Biochemist: What surface does this nanobody cover on its target, a SiaC family regulatory phosphoprotein domain-containing protein from Campylobacterales?

The target is: MNLFHMEQTKFTPEVFLDPEKMEMKFIGKSYPENAFEFYMPILDWIHEFFQKKNHETIKVNFEIVYFNSSSSKVFFDIFDLFEEAQADGSHIVINWIYDSDNDTAEEAGEDFRDDFENLTINLIGK

The starting nanobody is: QVQLQESGGGLVQPGGSLRLSCAASGTDFSDSALGWYRQAPGKERELVASITRLGYTKYAESVEGRFTISRDNVKNTLYLQMNSLKPEDTAMYYCRDIRTNSWGQGTQVTVSS

The predicted pose of the binder on its target:
Amino acid sequence: MNLFHMEQTKFTPEVFLDPEKMEMKFIGKSYPENAFEFYMPILDWIHEFFQKKNHETIKVNFEIVYFNSSSSKVFFDIFDLFEEAQADGSHIVINWIYDSDNDTAEEAGEDFRDDFENLTINLIGK
Amino acid sequence: QVQLQESGGGLVQPGGSLRLSCAASGTDFSDSALGWYRQAPGKERELVASITRLGYTKYAESVEGRFTISRDNVKNTLYLQMNSLKPEDTAMYYCRDIRTNSWGQGTQVTVSS
Repeated sequence: MNLFHMEQTKFTPEVFLDPEKMEMKFIGKSYPENAFEFYMPILDWIHEFFQKKNHETIKVNFEIVYFNSSSSKVFFDIFDLFEEAQADGSHIVINWIYDSDNDTAEEAGEDFRDDFENLTINLIGK
Repeated sequence: QVQLQESGGGLVQPGGSLRLSCAASGTDFSDSALGWYRQAPGKERELVASITRLGYTKYAESVEGRFTISRDNVKNTLYLQMNSLKPEDTAMYYCRDIRTNSWGQGTQVTVSS
């Protein structure tokens, strides 16, 4: 399967999904008019990626500055895919990266970590 | 307190069909990815099928094309339709709420003539 790349816009993040380096990156802002429509190809890619088992650690970086409630629901769906993959034996490390002065982003990361106790979600202030 | 209860197991001839159900209380299945697992005597528990909140499914290679996982969030119930059953499908089948890491007690499926 191929590398998936979407460039950042004013309202949507840059998305890098690299199947050879075992890396996934989400960077920027997430205020799409239709969050499911924007994220559906990303969800489909991630689901396909985890159909094959891999012994290497998959690193996932979320560096989202601001996001709306519909994006938050889709992030939950993305983490749901990671949780399923981990239950089937994948090794996944999620980095939630936020500016240290952004309390809203930090709190969102804490909430996801609490919701997904079985995932490794590292909160990284910068 | 989360409680999961499987049902629908039994004795069936090769080529037959069974439908397993898992009813939940103390949790809302609509918030979770769910799975069916099985354990045959002397073997480790293995994933049979899983389904996410949005309906993405995954199947063990040995059951793909024969088994169908589905969920009914209104009834808070998980299903496994098992067709074209083979003796190697004989196992205890367990329901799992993956998000809460909660397990049912299991239902026995035995495929034998």

Structural biologist: A mostly helical face, where acidic side chains lie among hydrophobic ones. All structures and binding effects here are predictions, not experimental findings. Numbering runs sequentially along each chain, without an antibody scheme, and the parent is the best design so far.

Biochemist: What do L54Q and K58W do together in the nanobody's CDR2?

Structural biologist: Leu54 rests against target Phe36 and Asp77, while Lys58 pairs with target Asp88 and hydrogen-bonds to the Phe50 backbone. The mutant ranks far better and becomes the parent. The pose shifts: Gln54 meets target Lys73 and Asp77, and Trp58 lies against His47 and Gln51, hydrogen-bonding to the histidine. Binder Tyr37 now bonds to Asp88. The broad indole may help, but neither mutation is isolated.

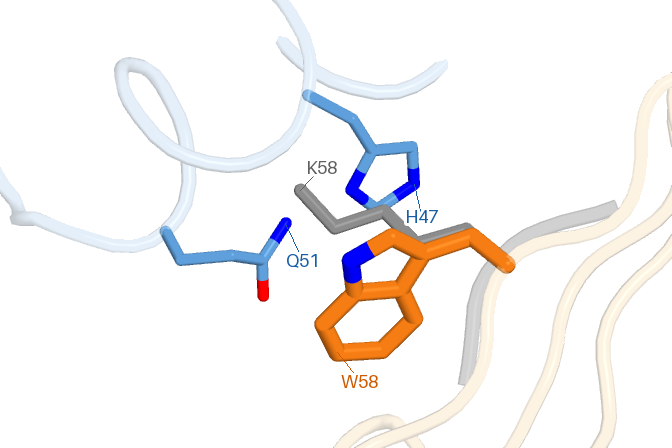
K58W in the new pose near His47 and Gln51, with the old side chain gray, the new orange and target residues blue. Each close-up shows one of several predicted models, with close polar atoms joined by dashes; the text counts only contacts that most of the models share.

Biochemist: And S50Y on that parent?

Structural biologist: Ser50 hydrogen-bonds to target His47 and Glu84. Tyrosine ranks far worse, and the nanobody cannot be placed reliably. A ring probably crowds a site that suits a small hydroxyl.

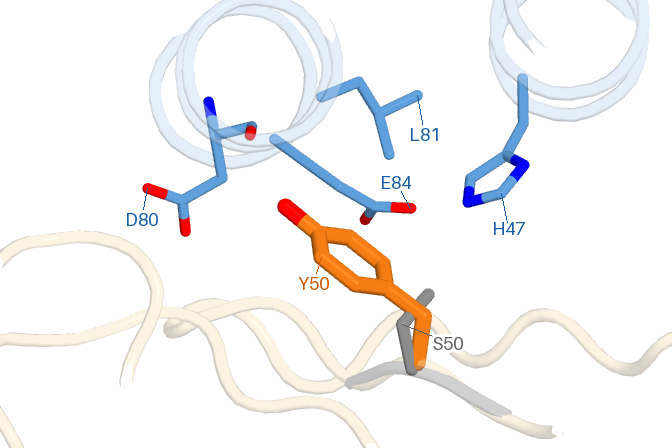
S50Y overlaid on the parent's pose, near target His47 and Glu84.

Biochemist: What about R53I?

Structural biologist: Arg53 forms salt bridges with target Asp80 and Glu83 and leans on Phe116. By the score this mutant is far inferior, with no dependable binding mode. Losing a positive charge among acids is a likely cause.

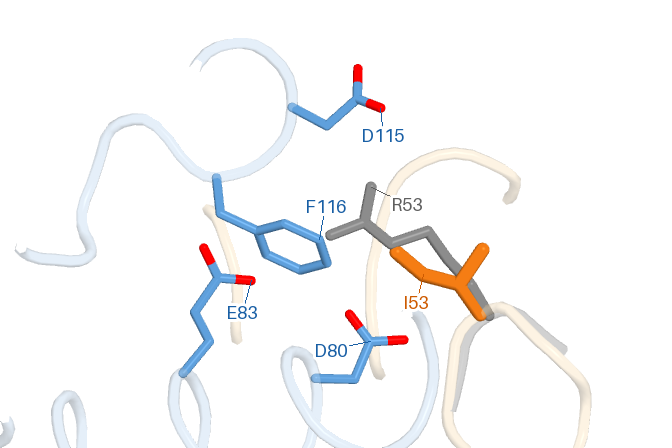
R53I overlaid near target Asp80, Glu83 and Phe116.

Biochemist: How does Y56R fare?

Structural biologist: Tyr56 nestles against target Met40, Leu43 and Leu81 and hydrogen-bonds to Asp44. Arginine ranks far worse, leaving the pose uncertain. This largely hydrophobic patch presumably prefers a ring to a charge.

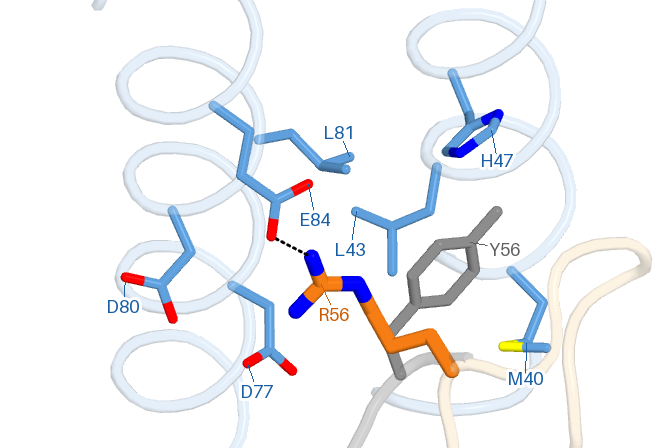
Y56R near target Met40, Leu43 and Leu81.

Biochemist: And Y56E with R99K?

Structural biologist: Tyr56 covers that same patch, while Arg99 in CDR3 touches target Glu83 and makes a backbone hydrogen bond with Asn118. The pair ranks far worse, and no trustworthy complex emerges. Glutamate may suit neither the hydrophobic residues nor Asp44, though its effect is not separated from lysine's.

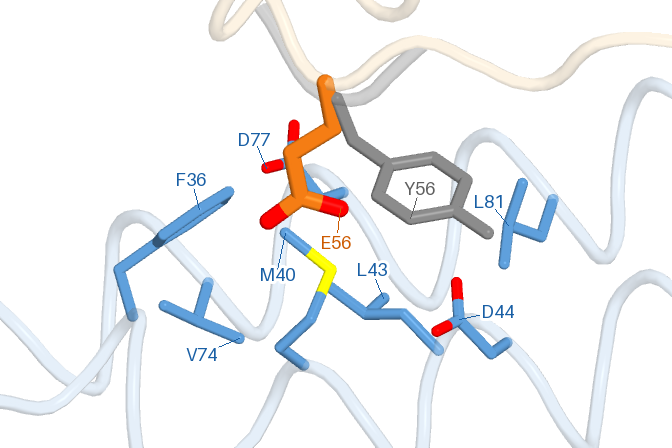
Y56E overlaid near target Met40, Leu43 and Asp44.

Biochemist: What happens with R53N?

Structural biologist: The arginine bridges target Asp80 and Glu83. Asparagine is far inferior by the score, with its placement unresolved. Polarity without reach or charge seems insufficient.

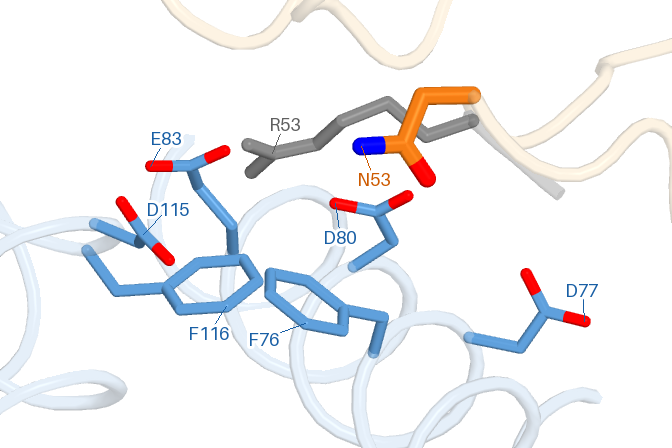
R53N overlaid near target Asp80, Glu83 and Phe116.

Biochemist: Suppose T52R comes with R53V?

Structural biologist: Thr52 hydrogen-bonds to target Asp77 and touches Asp80, which binder Arg53 also holds. This mutant ranks far worse and lacks a credible pose. An arginine next door apparently cannot stand in for the original.

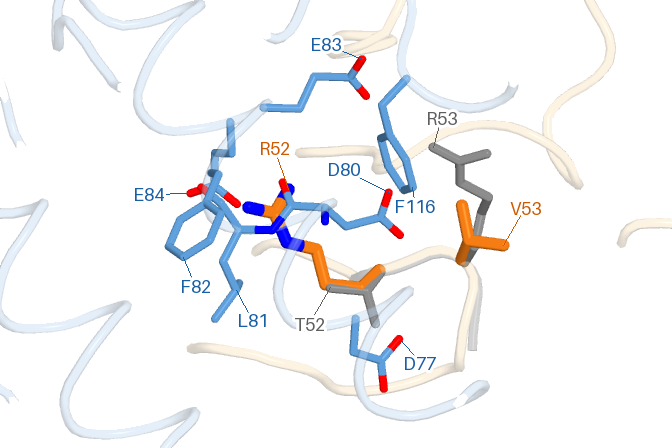
T52R and R53V overlaid near target Asp77, Asp80 and Glu83.

Biochemist: What does I98E do in CDR3?

Structural biologist: Ile98 sits against target Glu84. Glutamate ranks far worse, and the docking becomes uncertain. Repulsion between the carboxylates is a plausible reason.

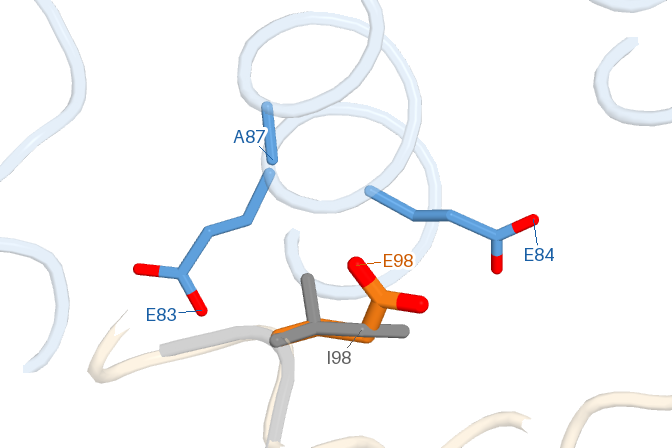
I98E overlaid near target Glu83, Glu84 and Ala87.

Biochemist: And T52V with R53K?

Structural biologist: Thr52 bonds to target Asp77, and Arg53 to Asp80 and Glu83. By the score the pair is far inferior, without a reliable pose. Valine lacks the hydroxyl and lysine the guanidinium, so either loss could matter despite the similar shape and charge.

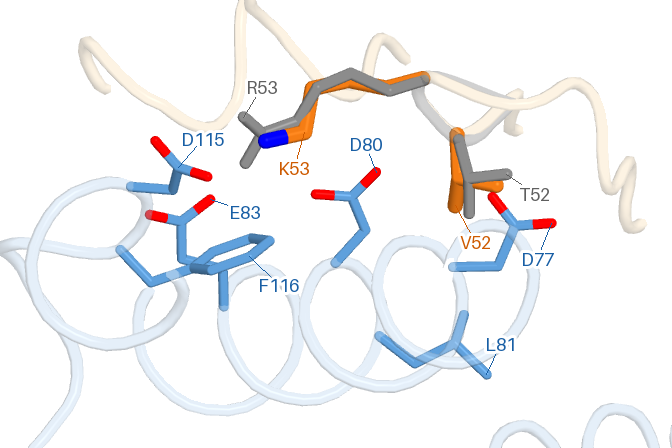
T52V and R53K near target Asp77, Asp80 and Glu83.

Biochemist: How about R53D?

Structural biologist: Arg53 lies among target Asp80, Glu83 and Phe116. Aspartate ranks far worse, with no clear placement. Reversing the charge probably turns attraction into repulsion.

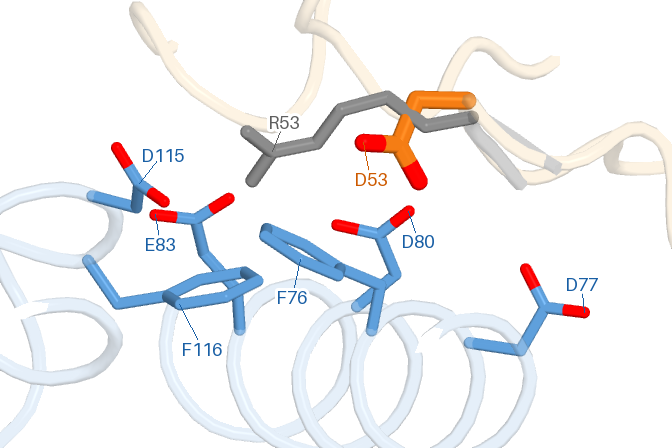
R53D overlaid near target Asp80, Glu83 and Asp115.

Biochemist: What comes of I98F?

Structural biologist: Isoleucine's partner is target Glu84. Phenylalanine ranks better and is carried forward. It keeps that contact and adds target Ala87, which binder Arg96 now touches too. The larger, uncharged ring likely covers more of the helix.

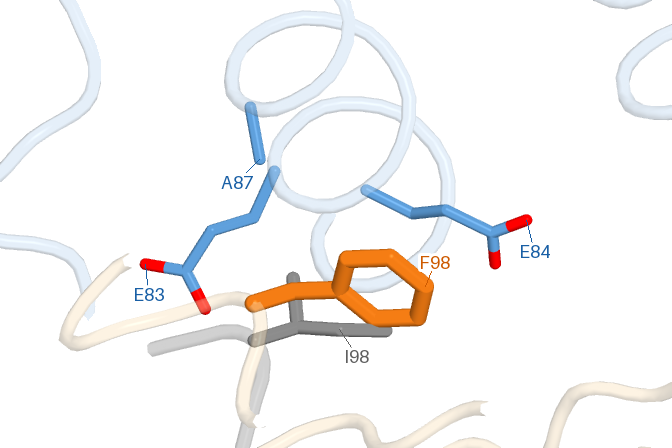
I98F near target Glu83, Glu84 and Ala87.

Biochemist: And A33K with F98I?

Structural biologist: Ala33 in CDR1 touches target Asp80, and Phe98 spans Glu84 and Ala87. The mutant ranks far worse, its pose in doubt. Since the earlier parent docks with isoleucine, crowding by lysine is a reasonable suspicion, though the reversion may contribute.

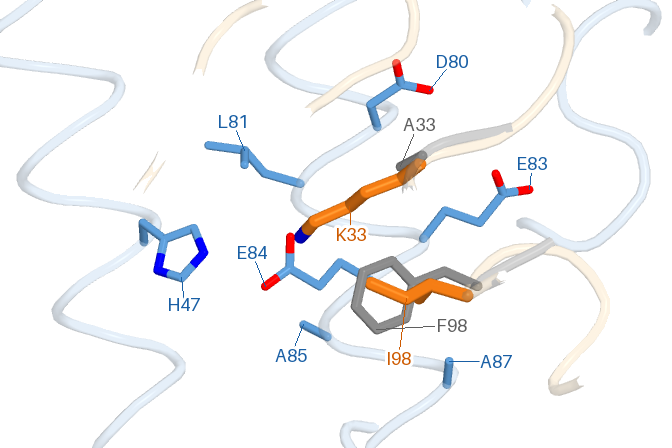
A33K and F98I overlaid near target Asp80, Glu84 and Ala87.

Biochemist: What about Q54W with F98N?

Structural biologist: Gln54 contacts target Asp77, and Phe98 covers Glu84 and Ala87. This combination is far inferior by the score. The nanobody shifts, neither new residue holds a consistent contact, and binder Arg53 no longer rests on target Asp80 and Phe116. Tryptophan's bulk, the lost phenyl ring or both could be responsible.

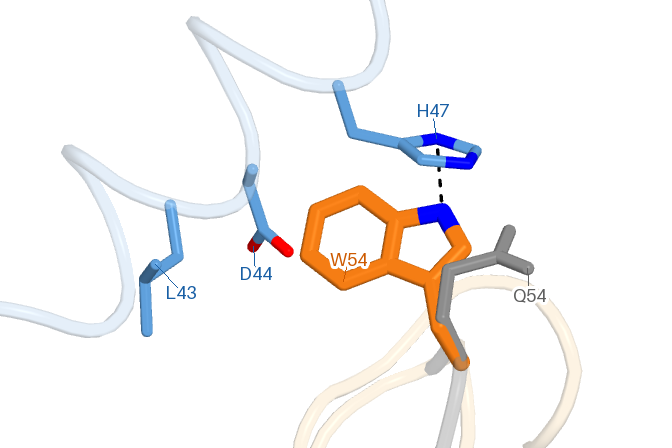
Q54W in the mutant's pose, with target Leu43, Asp44 and His47.

Biochemist: How does R96Y compare?

Structural biologist: Arg96 forms a salt bridge with target Asp88 and hydrogen-bonds to the Ala87 backbone. Tyrosine ranks far worse. It still touches Ala87 but makes neither bond, and binder Arg99 loses its packing against target Glu83. The polar links seem to be what counts here.

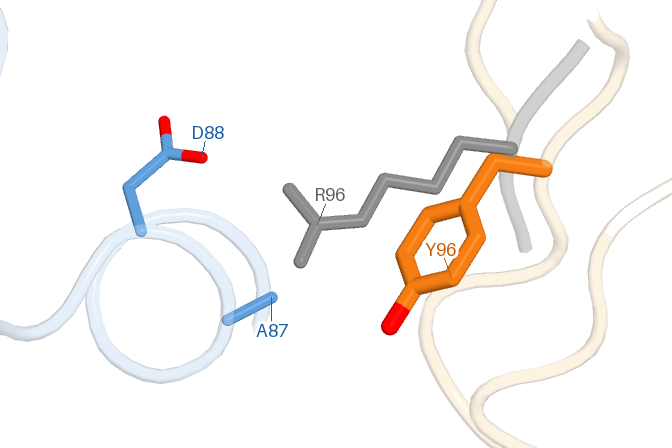
R96Y near target Ala87 and Asp88.

Biochemist: And S50A with G55R?

Structural biologist: Ser50 bonds to target His47 and Glu84, while Gly55 only grazes Asp77. Together they rank far worse, and no convincing arrangement appears. The missing hydroxyl may hurt, or arginine may strain a loop that needs glycine's flexibility.

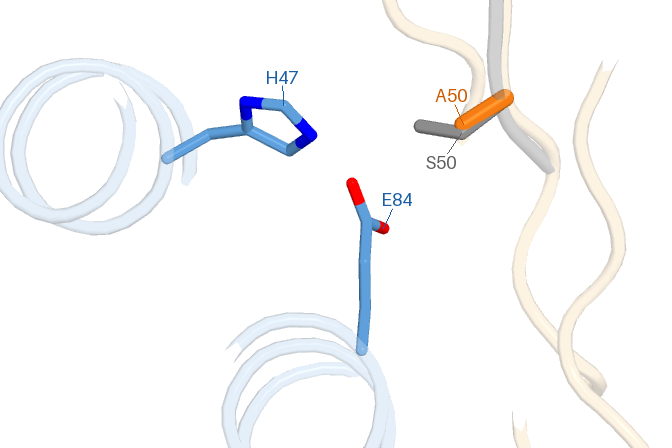
S50A overlaid near target His47 and Glu84.

Biochemist: What does N101K do?

Structural biologist: Asn101 just brushes target Ala87. The mutant ranks about the same, so the parent stays. Lysine is equally peripheral, which probably explains the indifference.

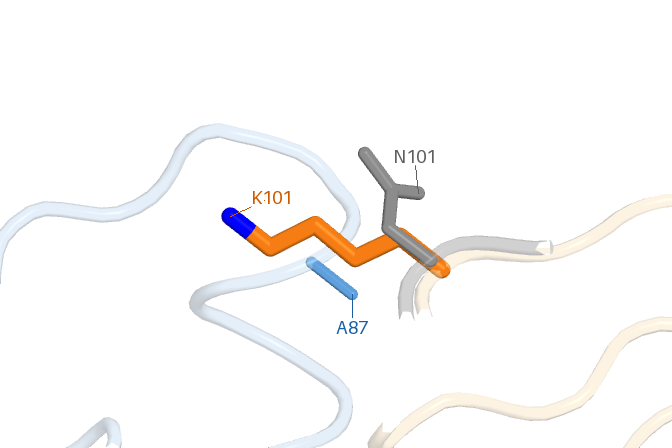
N101K near target Ala87.

Biochemist: What about Q54Y with R99K?

Structural biologist: Gln54 meets target Asp77, and Arg99 meets Glu83 and Asn118. The mutant is superior by the score and becomes the parent. Tyr54 adds contacts with target Lys73 and Phe76, while Lys99 forms salt bridges with Glu83 and Asp115. Binder Arg53 also gains a bridge to Asp115. Broader packing and charge pairing may both help, but their shares are unknown.

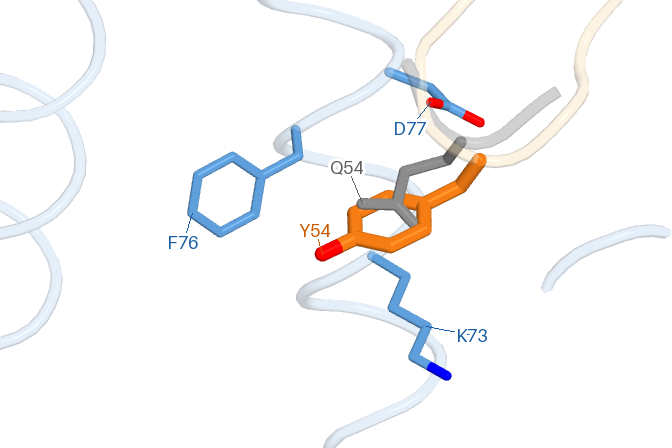
Q54Y near target Lys73, Phe76 and Asp77.

Biochemist: And R53H on this parent?

Structural biologist: Arg53 now pairs with target Asp80 and Asp115 and lies against Phe76 and Phe116. Histidine ranks worse. It touches Phe76 and makes backbone hydrogen bonds with Asp77 and Asp80, but both salt bridges vanish, as does binder Lys99's bridge to Asp115. A short, mostly neutral ring apparently replaces only part of arginine's role.

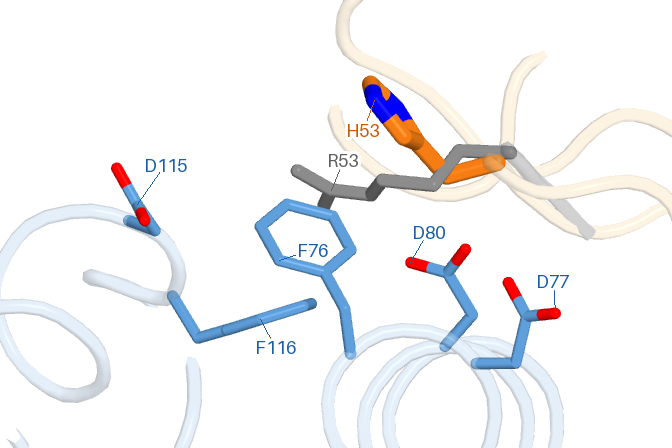
R53H near target Phe76, Asp80 and Asp115.

Biochemist: What does T52R do alone?

Structural biologist: Thr52 hydrogen-bonds to target Asp77 and fits against Asp80 and Leu81. The mutant ranks far worse. Arginine gains a salt bridge to target Glu84 but loses threonine's hydrogen bond, and binder Arg53 and Tyr54 lose packing despite new backbone bonds nearby. Its bulk probably disturbs the loop's fit.

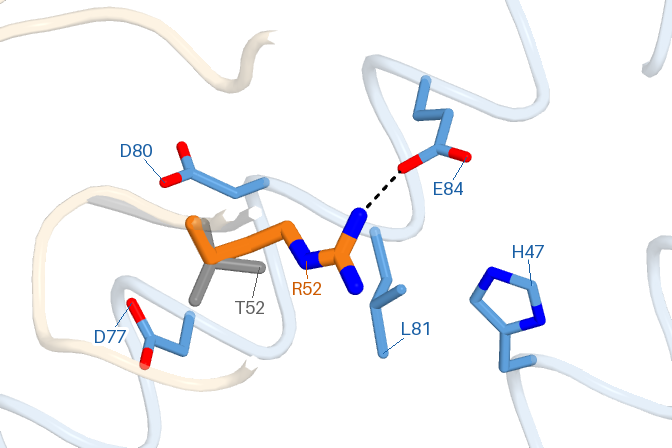
T52R near target Asp77, Asp80, Leu81 and Glu84.

Biochemist: Which design is best overall?

Structural biologist: The one carrying L54Y, K58W, I98F and R99K relative to the start. It ranks far better than the starting nanobody, and its interface is predicted with confidence.

Its sequence is: QVQLQESGGGLVQPGGSLRLSCAASGTDFSDSALGWYRQAPGKERELVASITRYGYTWYAESVEGRFTISRDNVKNTLYLQMNSLKPEDTAMYYCRDFKTNSWGQGTQVTVSS

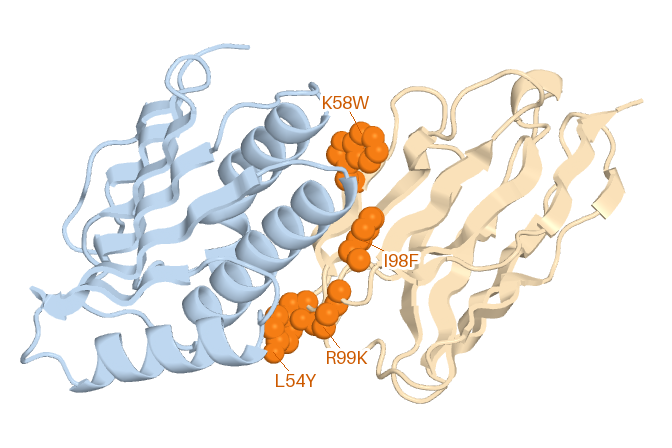
The final complex, with the target pale blue, the binder pale orange and side chains that differ from the start as orange spheres.

Biochemist: So what does this target want from a binder?

Structural biologist: The predictions favor well-placed positive charges combined with aromatic packing. Binder Arg53 pairs with target Asp80 and Asp115, Arg96 with Asp88, and Lys99 with Glu83 and Asp115. Among the rings, binder Tyr56 covers target Met40, Leu43 and Leu81, Trp58 meets His47 and Gln51, Tyr54 reaches Phe76, and Phe98 rests on Glu84. The support for Tyr54, Trp58 and Lys99 comes only from paired mutations. Binder positions 50 and 52 appear to need small hydroxyl side chains.

The predictions disfavor bulk at those two positions, replacing Arg53 or Arg96, a charge at 56, and acids facing the target's acids. Even on this acidic surface, an added positive charge seems useful only where the side chain fits.